Mutating an antibody against a Roseisalinus antarcticus monooxygenase

The surface covered by this antibody Fv was a patch of helices and adjoining loops on a putative monooxygenase from Roseisalinus antarcticus, a mixture of charged, polar and hydrophobic side chains. Every structure and every effect on binding described here came from computation, with nothing measured at the bench.

The target, possibly one domain of the full protein: MEQPVEQRLVAKITAVPGKEAELGQMLTRLVTDTRSEEGCLRYDLYQDPDDAGTWIFVENWASYEIWQKHVNGPGFQAFKKAIVGIAATGPYKFDDFA

The starting antibody: VH: EVKLEESGGGLVQPGGSMKLSCAASGFTFDFYAMDWVRQSPEKGLEWVAEILPKSNNYAIHYAESVKGRFTVSRDDSKSSVYLQMNSLRAEDTGIYYCSGLTLEYWGQGTLVTVSA VL: QVVLTQSPGIMSASPGEKVTITCSASSSVDDMYWFQQKPGTSPKLWIYSTKYLNSGVPARFRGSGSGTSYSLTISRMEAEDAATYYCQQDDGDTVTFGGGTKLEIK

Predicted structure:
């Protein structure tokens, strides 16, 4: 029996200038869809109050394998295709450190 | 809860034209690419066309076998994708599926028969 | 214009047998996708991104491969696994499918 190790991470994504509202709509939909996935323990979206185009996800997943299924899944892949030209940077993943 | 429903199939003579429609629900249609895939007993599954969302300037890709004869389009306000088929040939006969979210969701298909 | 060649075209397996279906690409691809289809139904995405099982797919299924050589394996054949399996790739511009492998139960 495998012992699952909860995955905690942060991801950062920024909008192309002028695309901040469009990216925000897409990220909000991604949050709704991702929260319903089995093994998603936390999936919260934060916006930089001083930069409308900068967003942070705070994510908890039940295991590394579950996170791998999410990022390689058809829904997330469709999202990645849809944000070409809308997101300027990211999403960049940051693992927990301390 | 994602639903895709194709319509517009039927019998058509070689050289004729036909327009297929696909109505989508249960996802944010205007954020995602949509595809047409067809199937025949002789050739199996055959991808036909893809239309990307507004965020990608509605870019379109076609299978070589249909370039110049088929036109894919979408209407985001109606959550619908369309396939205009012109200069139809016998080899275009098959079941035409609408598919979304990286081919994860498929409709039930609509039959197109091209026969003299 | 990547051509996918599946082997075998048709095969039979007894319950409990290991099944391997192969898919060869005419040029290197980044990932392979697999679909299961039973008569009278639409194809179902079965394995995505080479090795990940879609929701509801039994753990006896496995996908593997890289470059031009990919496979779908069933560790122990079950009657419900009888179906036609298609491989599929997307090179960014065009999508192609293999010719299909019809898997029958003995």
């Amino acid at each position: 029996m495998e012992q699952p190790v909860e995955q905690r991470l942060v991801a950062k994504i920024t909008a192309v200038p002028g695309k901040e509202a469009e990216l925000g709509q897409m990220l909000t939909r991604l949050v709704t869809d991702t929260r319903s996935e089995e093994g998603c323990l936390r999936y919260d979206l934060y916006q930089d109050p001083d930069d409308a185009g900068t967003w942070i996800f705070v994510e908890n997943w039940a295991s590394y394998e579950i996170w791998q299924k999410h990022v390689n899944g058809p829904g997330f892949q469709a999202f990645k295709k849809a944000i070409v030209g809308i997101a300027a940077t990211g999403p960049y993943k940051f693992d927990d450190f301390a | 809860e994602v639903k895709l429903e194709e319509s517009g199939g039927g019998l058509v003579q070689p050289g004729g034209s036909m327009k297929l429609s696909c109505a989508a629900s249960g996802f944010t249609f205007d954020f995602y690419a949509m595809d047409w895939v067809r199937q025949s007993p002789e050739k199996g599954l055959e991808w036909v066309a893809e239309i990307l969302p507004k965020s990608n300037n509605y870019a379109i890709h076609y299978a070589e076998s249909v370039k110049g004869r088929f036109t894919v389009s979408r209407d985001d306000s109606k959550s619908s994708v369309y396939l205009q088929m012109n200069s139809l040939r016998a080899e275009d006969t098959g079941i035409y599926y609408c598919s979304g979210l990286t081919l994860e969701y498929w409709g039930q298909g609509t039959l197109v028969t091209v026969s003299a | 214009q990547v051509v996918l060649t599946q082997s075998p075209g048709i095969m039979s397996a007894s319950p409990g047998e290991k099944v391997t279906i192969t898919c060869s690409a005419s040029s290197s691809v980044d990932d392979m996708y697999w679909f299961q289809q039973k008569p009278g139904t639409s194809p179902k995405l079965w394995i995505y991104s080479t090795k990940y099982l879609n929701s509801g797919v039994p753990a006896r299924f496995r996908g593997s491969g890289s470059g031009t050589s990919y496979s779908l394996t069933i560790s122990r054949m079950e009657a419900e696994d009888a179906a036609t399996y298609y491989c599929q790739q997307d090179d960014g511009d065009t999508v192609t499918f293999g010719g299909g492998t019809k898997l029958e139960i003995k």

Residues are numbered sequentially along each chain, without an antibody numbering scheme, and those marked heavy or light belong to the antibody. At the start, the heavy-chain loops reached target residues including M26, R29, A78 and K81, while the light chain lay against target Q68, K69 and N72 to P74. Each design carried one mutation and was compared with the parent, the best design up to that point.

Design 1. Heavy L101R, in CDR-H3, was predicted to strengthen binding. The leucine had only grazed target P74 and A78, whereas arginine formed a salt bridge with target D33 and packed against G75 and A78. Its length and positive charge plausibly suited that acidic spot, although neighbouring heavy T102 lost its hydrogen bond and packing with target P74. This design became the parent.

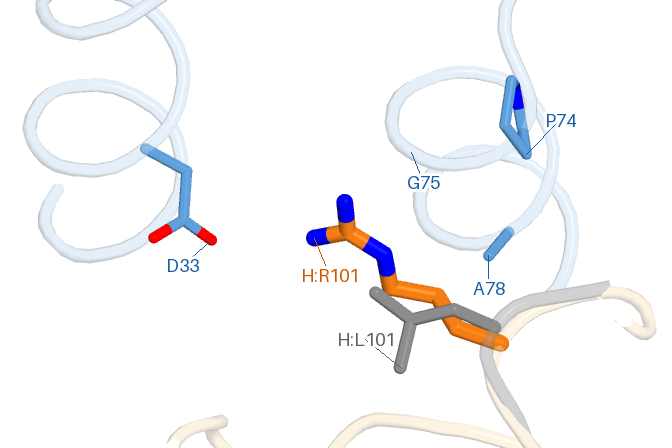
Heavy L101R near target D33, P74, G75 and A78, with the old side chain in gray, the new one in orange and target residues in blue. Throughout, dashed lines are the polar contacts of just the one model drawn; the text follows the consensus of the predictions, so the two can differ.

Design 2. Light Y52F, in CDR-L2, left predicted binding about the same. Removing the hydroxyl cost a hydrogen bond to target N72, but the ring still lay against target Q68, K69 and N72. That suggested the packing mattered more than the bond. The parent kept tyrosine.

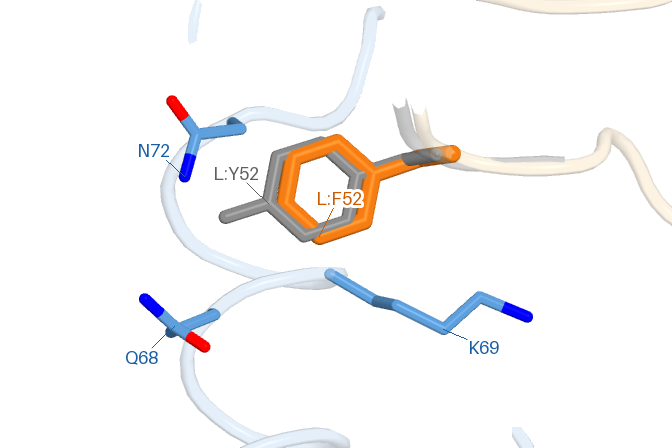
Light Y52F beside target Q68, K69 and N72.

Design 3. With light Y52H, binding was predicted to weaken. Histidine preserved the hydrogen bond to target N72 and the packing on Q68 and N72, but no longer packed on K69. A larger, less polar ring probably covers the hydrocarbon stem of that lysine better, which would explain why phenylalanine had been tolerated. Tyrosine stayed.

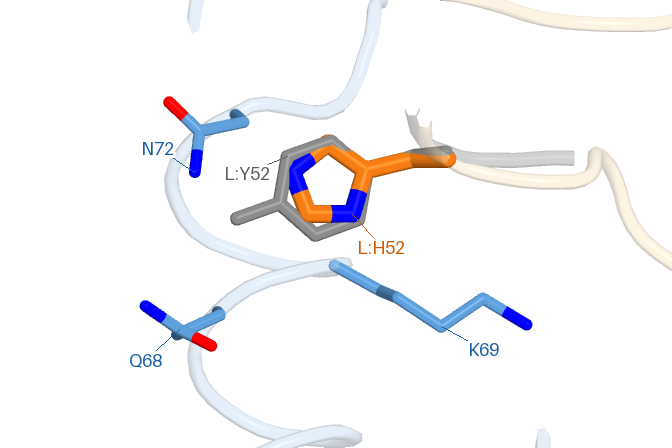
Light Y52H with target Q68, K69 and N72.

Design 4. Heavy F31Y, in CDR-H1, was predicted to weaken binding. Both rings packed against target Q25, M26 and R29, so the contacts offered no clear explanation. The added hydroxyl found no hydrogen-bond partner on the target and may have been awkward to accommodate. The mutation was dropped.

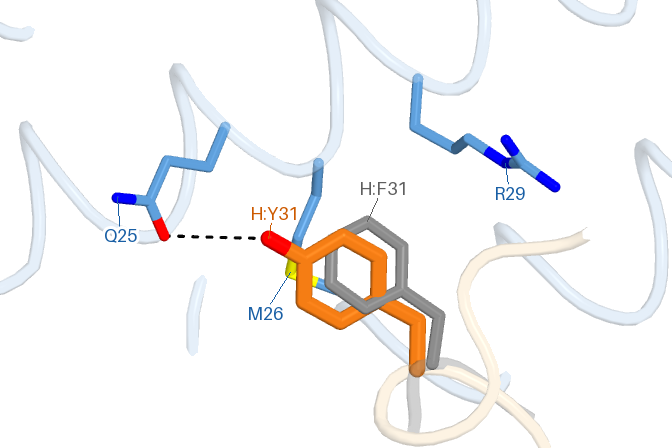
Heavy F31Y next to target Q25, M26 and R29.

Design 5. Predicted binding strengthened with heavy T102L, in CDR-H3. In the parent, threonine made only glancing contact with target P74 and A78. Leucine packed against target Q77 and A78, and its longer, nonpolar side chain seemed a better match for the small alanine and the stem of the glutamine. It was carried forward alongside heavy R101.

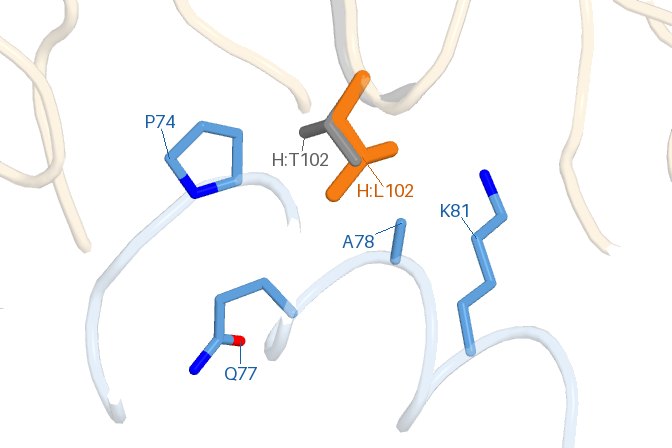
Heavy T102L among target P74, Q77, A78 and K81.

Design 6. Heavy N56D, in CDR-H2, was predicted to weaken binding sharply. The parent's asparagine hydrogen-bonded to the backbone of target K81, while aspartate merely brushed K81, A82 and V84. The two side chains are close in shape, but only asparagine can ordinarily donate a hydrogen bond to a backbone carbonyl, a likely reason for the loss. Asparagine was retained.

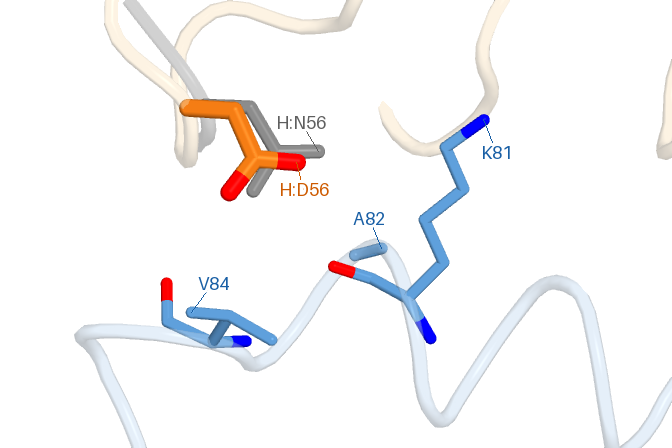
Heavy N56D near target K81, A82 and V84.

Design 7. Heavy R101L, a return to the starting residue, greatly weakened predicted binding. The salt bridge to target D33 and the packing on G75 gave way to faint contact with P74 and A78. Elsewhere, heavy N56 lost its hydrogen bond to the backbone of target K81, so the cost may have extended beyond the mutated position. Arginine remained in the parent.

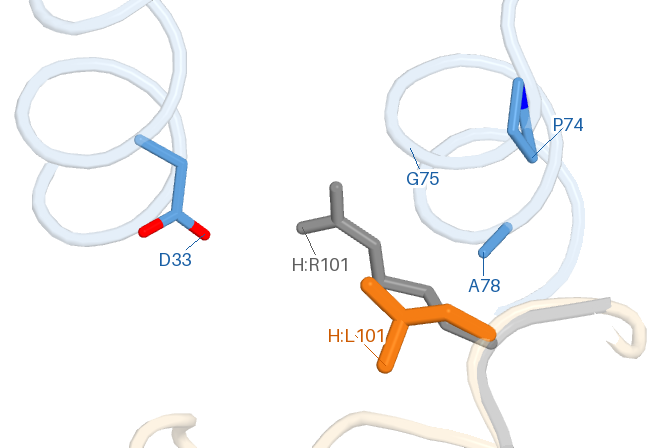
Heavy R101L with target D33, P74, G75 and A78.

Design 8. Binding was predicted to weaken with heavy L102I. Isoleucine packed on target Q77 and A78 just as leucine had, leaving the difference unexplained by contacts. Like the original threonine, isoleucine branches right next to the backbone, and that shape may fit this site less well. Leucine was kept.

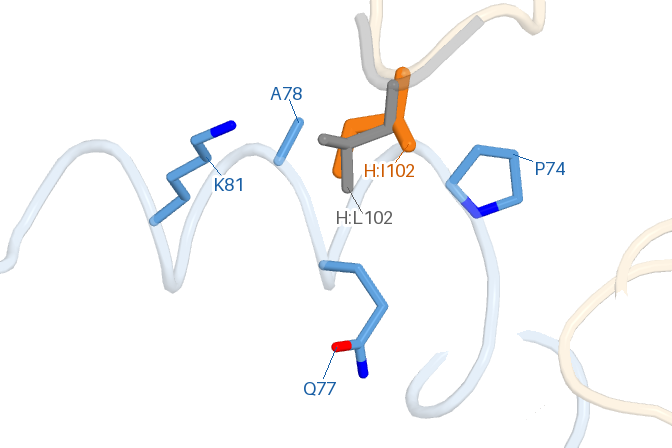
Heavy L102I beside target P74, Q77, A78 and K81.

Design 9. Heavy F31N was predicted to strengthen binding. In this parent, phenylalanine packed on target M26 and R29. Asparagine kept that packing, reached target F79, and hydrogen-bonded to R29 and the backbone of M26. Nearby, heavy T28 gained packing and hydrogen bonds with target D33. A compact amide apparently satisfied polar groups that a ring could not, and may have let the loop settle closer. This became the new parent.

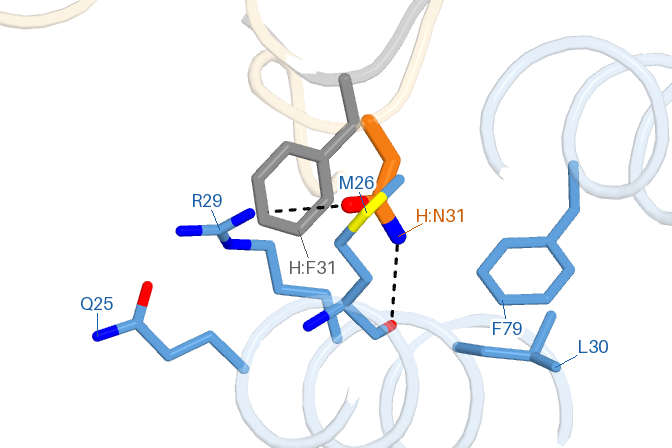
Heavy F31N among target Q25, M26, R29, L30 and F79.

Design 10. For heavy D30S, in CDR-H1, the prediction was much weaker binding. Aspartate had packed against target R29, and serine hydrogen-bonded to it instead, while heavy N31 lost its contact with target F79. The new bond may have been poor compensation for removing a negative charge beside an arginine and disturbing the neighbouring residue. The parent kept aspartate.

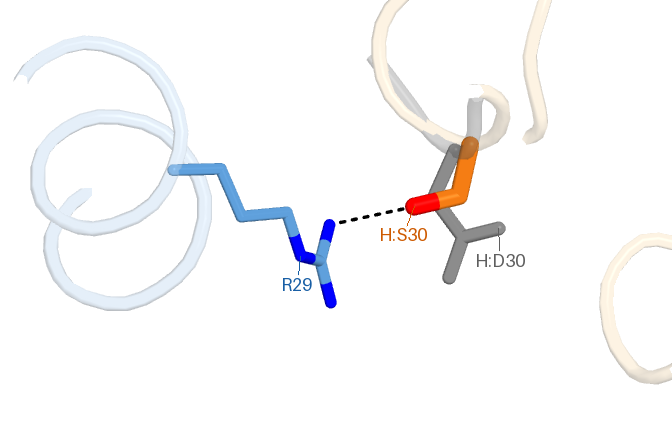
Heavy D30S next to target R29.

Design 11. Heavy T28S, also in CDR-H1, strengthened predicted binding. Threonine had packed on target R29, T32 and D33, hydrogen-bonding to D33 through both its side chain and its backbone. Serine kept those bonds and the R29 packing, and added a hydrogen bond to the backbone of R29. Shedding the methyl group perhaps let the hydroxyl sit more favorably, although packing on T32 and D33 was lost, as was that of light L45 on target P74. Serine was carried forward.

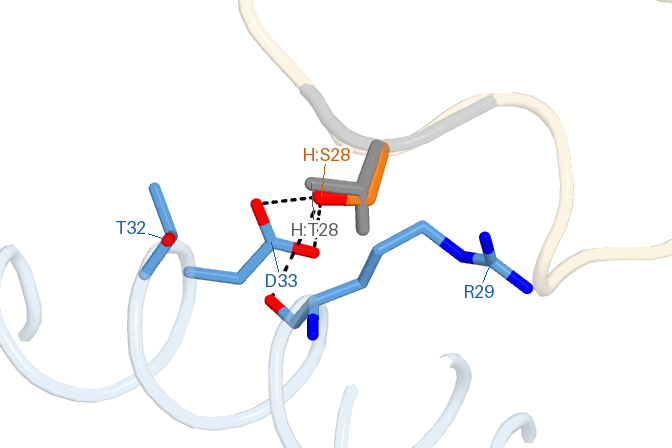
Heavy T28S with target R29, T32 and D33.

Design 12. Heavy S55V, in CDR-H2, was predicted to weaken binding. Valine kept serine's packing on target M26 and I86 and added E22, but lost the hydrogen bond to the backbone of A82. Heavy N31 also lost contact with target F79, and heavy L52 and N56 lost their hold on target K81. A new salt bridge between heavy D30 and target R29 did not make up for this. The small hydroxyl probably helped seat the loop, and serine stayed.

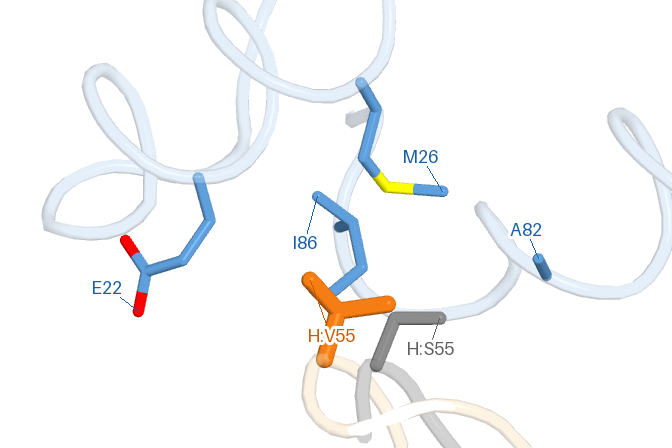
Heavy S55V near target E22, M26, A82 and I86.

Design 13. Heavy R101V made little difference to predicted binding. Valine gave up the salt bridge to target D33 and only skimmed P74, G75 and A78, much as leucine had with a far poorer result. The contacts did not explain this contrast, though the parent had changed in the meantime and heavy N56 kept its bond this time. The salt bridge thus appeared dispensable, at least in this parent, which nevertheless retained arginine.

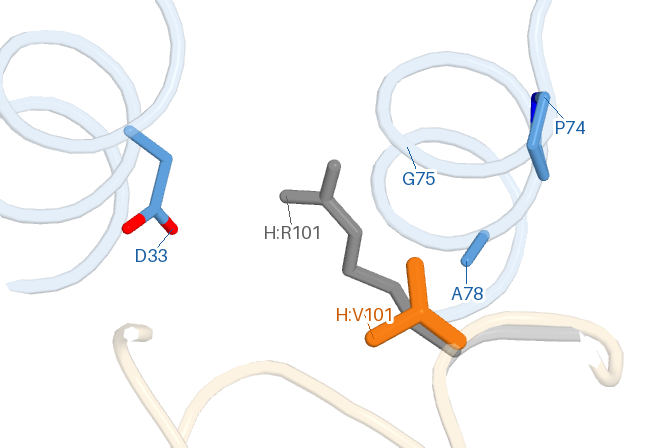
Heavy R101V beside target D33, P74, G75 and A78.

Design 14. Heavy N31R was predicted to weaken binding severely. Asparagine had nestled among target M26, R29 and F79, but with arginine the complex could not be modelled reliably, so no new contacts could be assigned. A long, positive side chain might be both crowded there and repelled by target R29. The mutation was discarded.

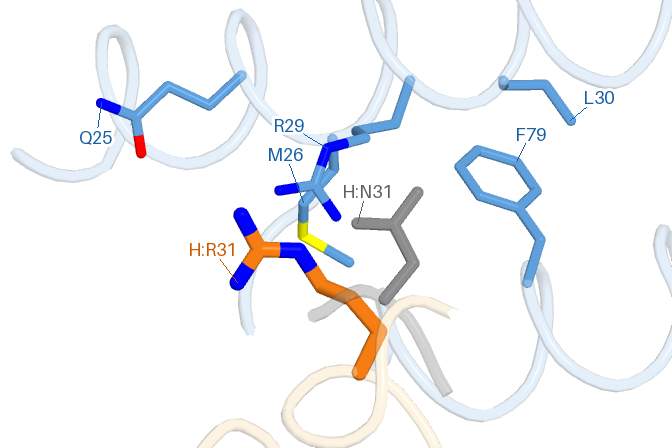
Heavy N31R with target Q25, M26, R29, L30 and F79.

Design 15. Predicted binding was roughly unchanged by heavy S28Q. Glutamine lost serine's side-chain hydrogen bonds to target R29 and D33, but kept the bond from its own backbone to D33 and packed on R29, T32 and D33. Heavy D30 also gained a salt bridge with target R29. These gains and losses may have cancelled, and serine remained.

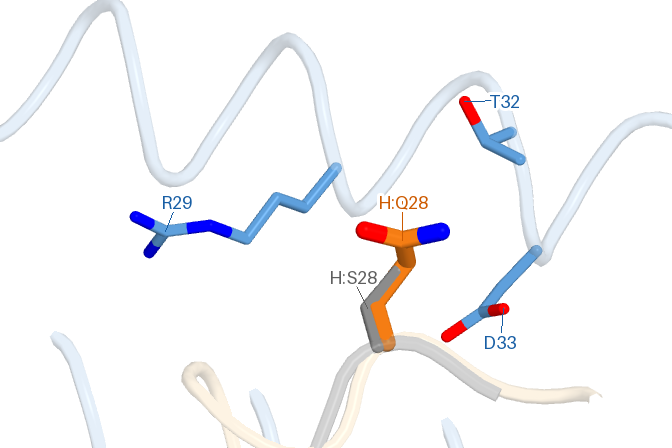
Heavy S28Q near target R29, T32 and D33.

Design 16. Heavy N31G brought a large predicted weakening of binding. Without a side chain, the position lost its hydrogen bonds and packing around target M26, R29 and F79, and scarcely met R29 and A82. Heavy S28 lost its hydrogen bonds to target R29 and D33 too, although heavy D30 formed a salt bridge with R29. The asparagine seemed to anchor the surrounding loop, and it was kept.

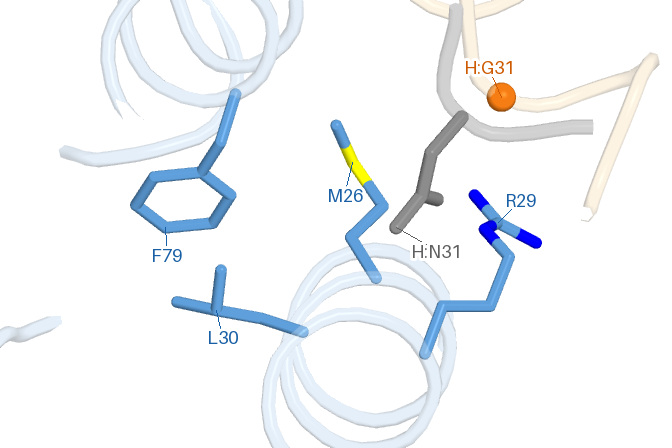
Heavy N31G among target M26, R29, L30 and F79.

Design 17. Heavy D30E had no clear effect on predicted binding. Glutamate packed against target R29 as aspartate had. Set beside the serine result, this suggested that the negative charge mattered more than the exact length of the side chain. The parent was unchanged.

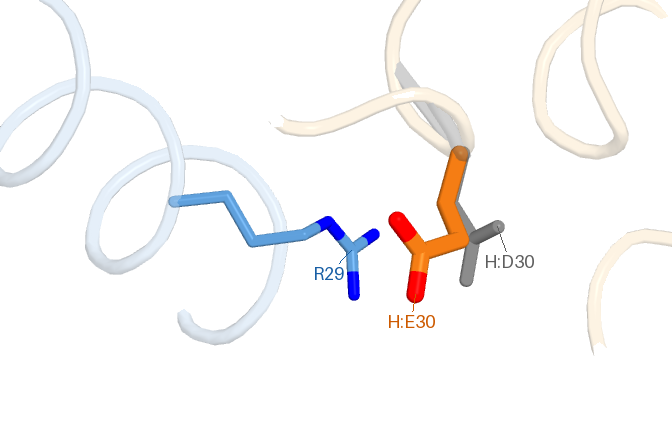
Heavy D30E beside target R29.

The best design overall was design 11, which combined heavy T28S, F31N, L101R and T102L with the original light chain. It was predicted to bind much more strongly than the starting antibody, and its interface was modelled with confidence.

Its sequence: VH: EVKLEESGGGLVQPGGSMKLSCAASGFSFDNYAMDWVRQSPEKGLEWVAEILPKSNNYAIHYAESVKGRFTVSRDDSKSSVYLQMNSLRAEDTGIYYCSGRLLEYWGQGTLVTVSA VL: QVVLTQSPGIMSASPGEKVTITCSASSSVDDMYWFQQKPGTSPKLWIYSTKYLNSGVPARFRGSGSGTSYSLTISRMEAEDAATYYCQQDDGDTVTFGGGTKLEIK

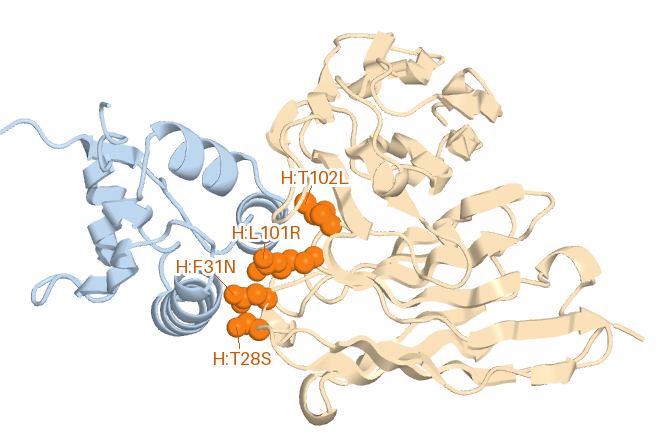
The whole final complex, with the target in pale blue, the antibody in pale orange and side chains that differ from the start as orange spheres.

Against this target, the predictions favored a polar CDR-H1 along target M26, R29 and D33: asparagine at heavy 31, either acidic residue at heavy 30, and serine or glutamine at heavy 28. In CDR-H2 they favored small hydrogen-bond donors facing the backbone of target K81 and A82, namely serine at heavy 55 and asparagine at heavy 56. In CDR-H3, leucine suited heavy 102 against target Q77 and A78, while heavy 101 did well with arginine near target D33 and about as well with valine. Light 52 preferred tyrosine or phenylalanine over target Q68, K69 and N72. The salt bridge from heavy E50 to target K81 and the contacts of light Y48 were present at both start and finish, but were never tested.

The predictions argued against aromatic rings, arginine or glycine at heavy 31, serine at heavy 30, valine at heavy 55, aspartate at heavy 56, leucine at heavy 101, threonine or isoleucine at heavy 102, and histidine at light 52. They also gave reason to distrust a new hydrogen bond or salt bridge when it came at the expense of neighbouring contacts.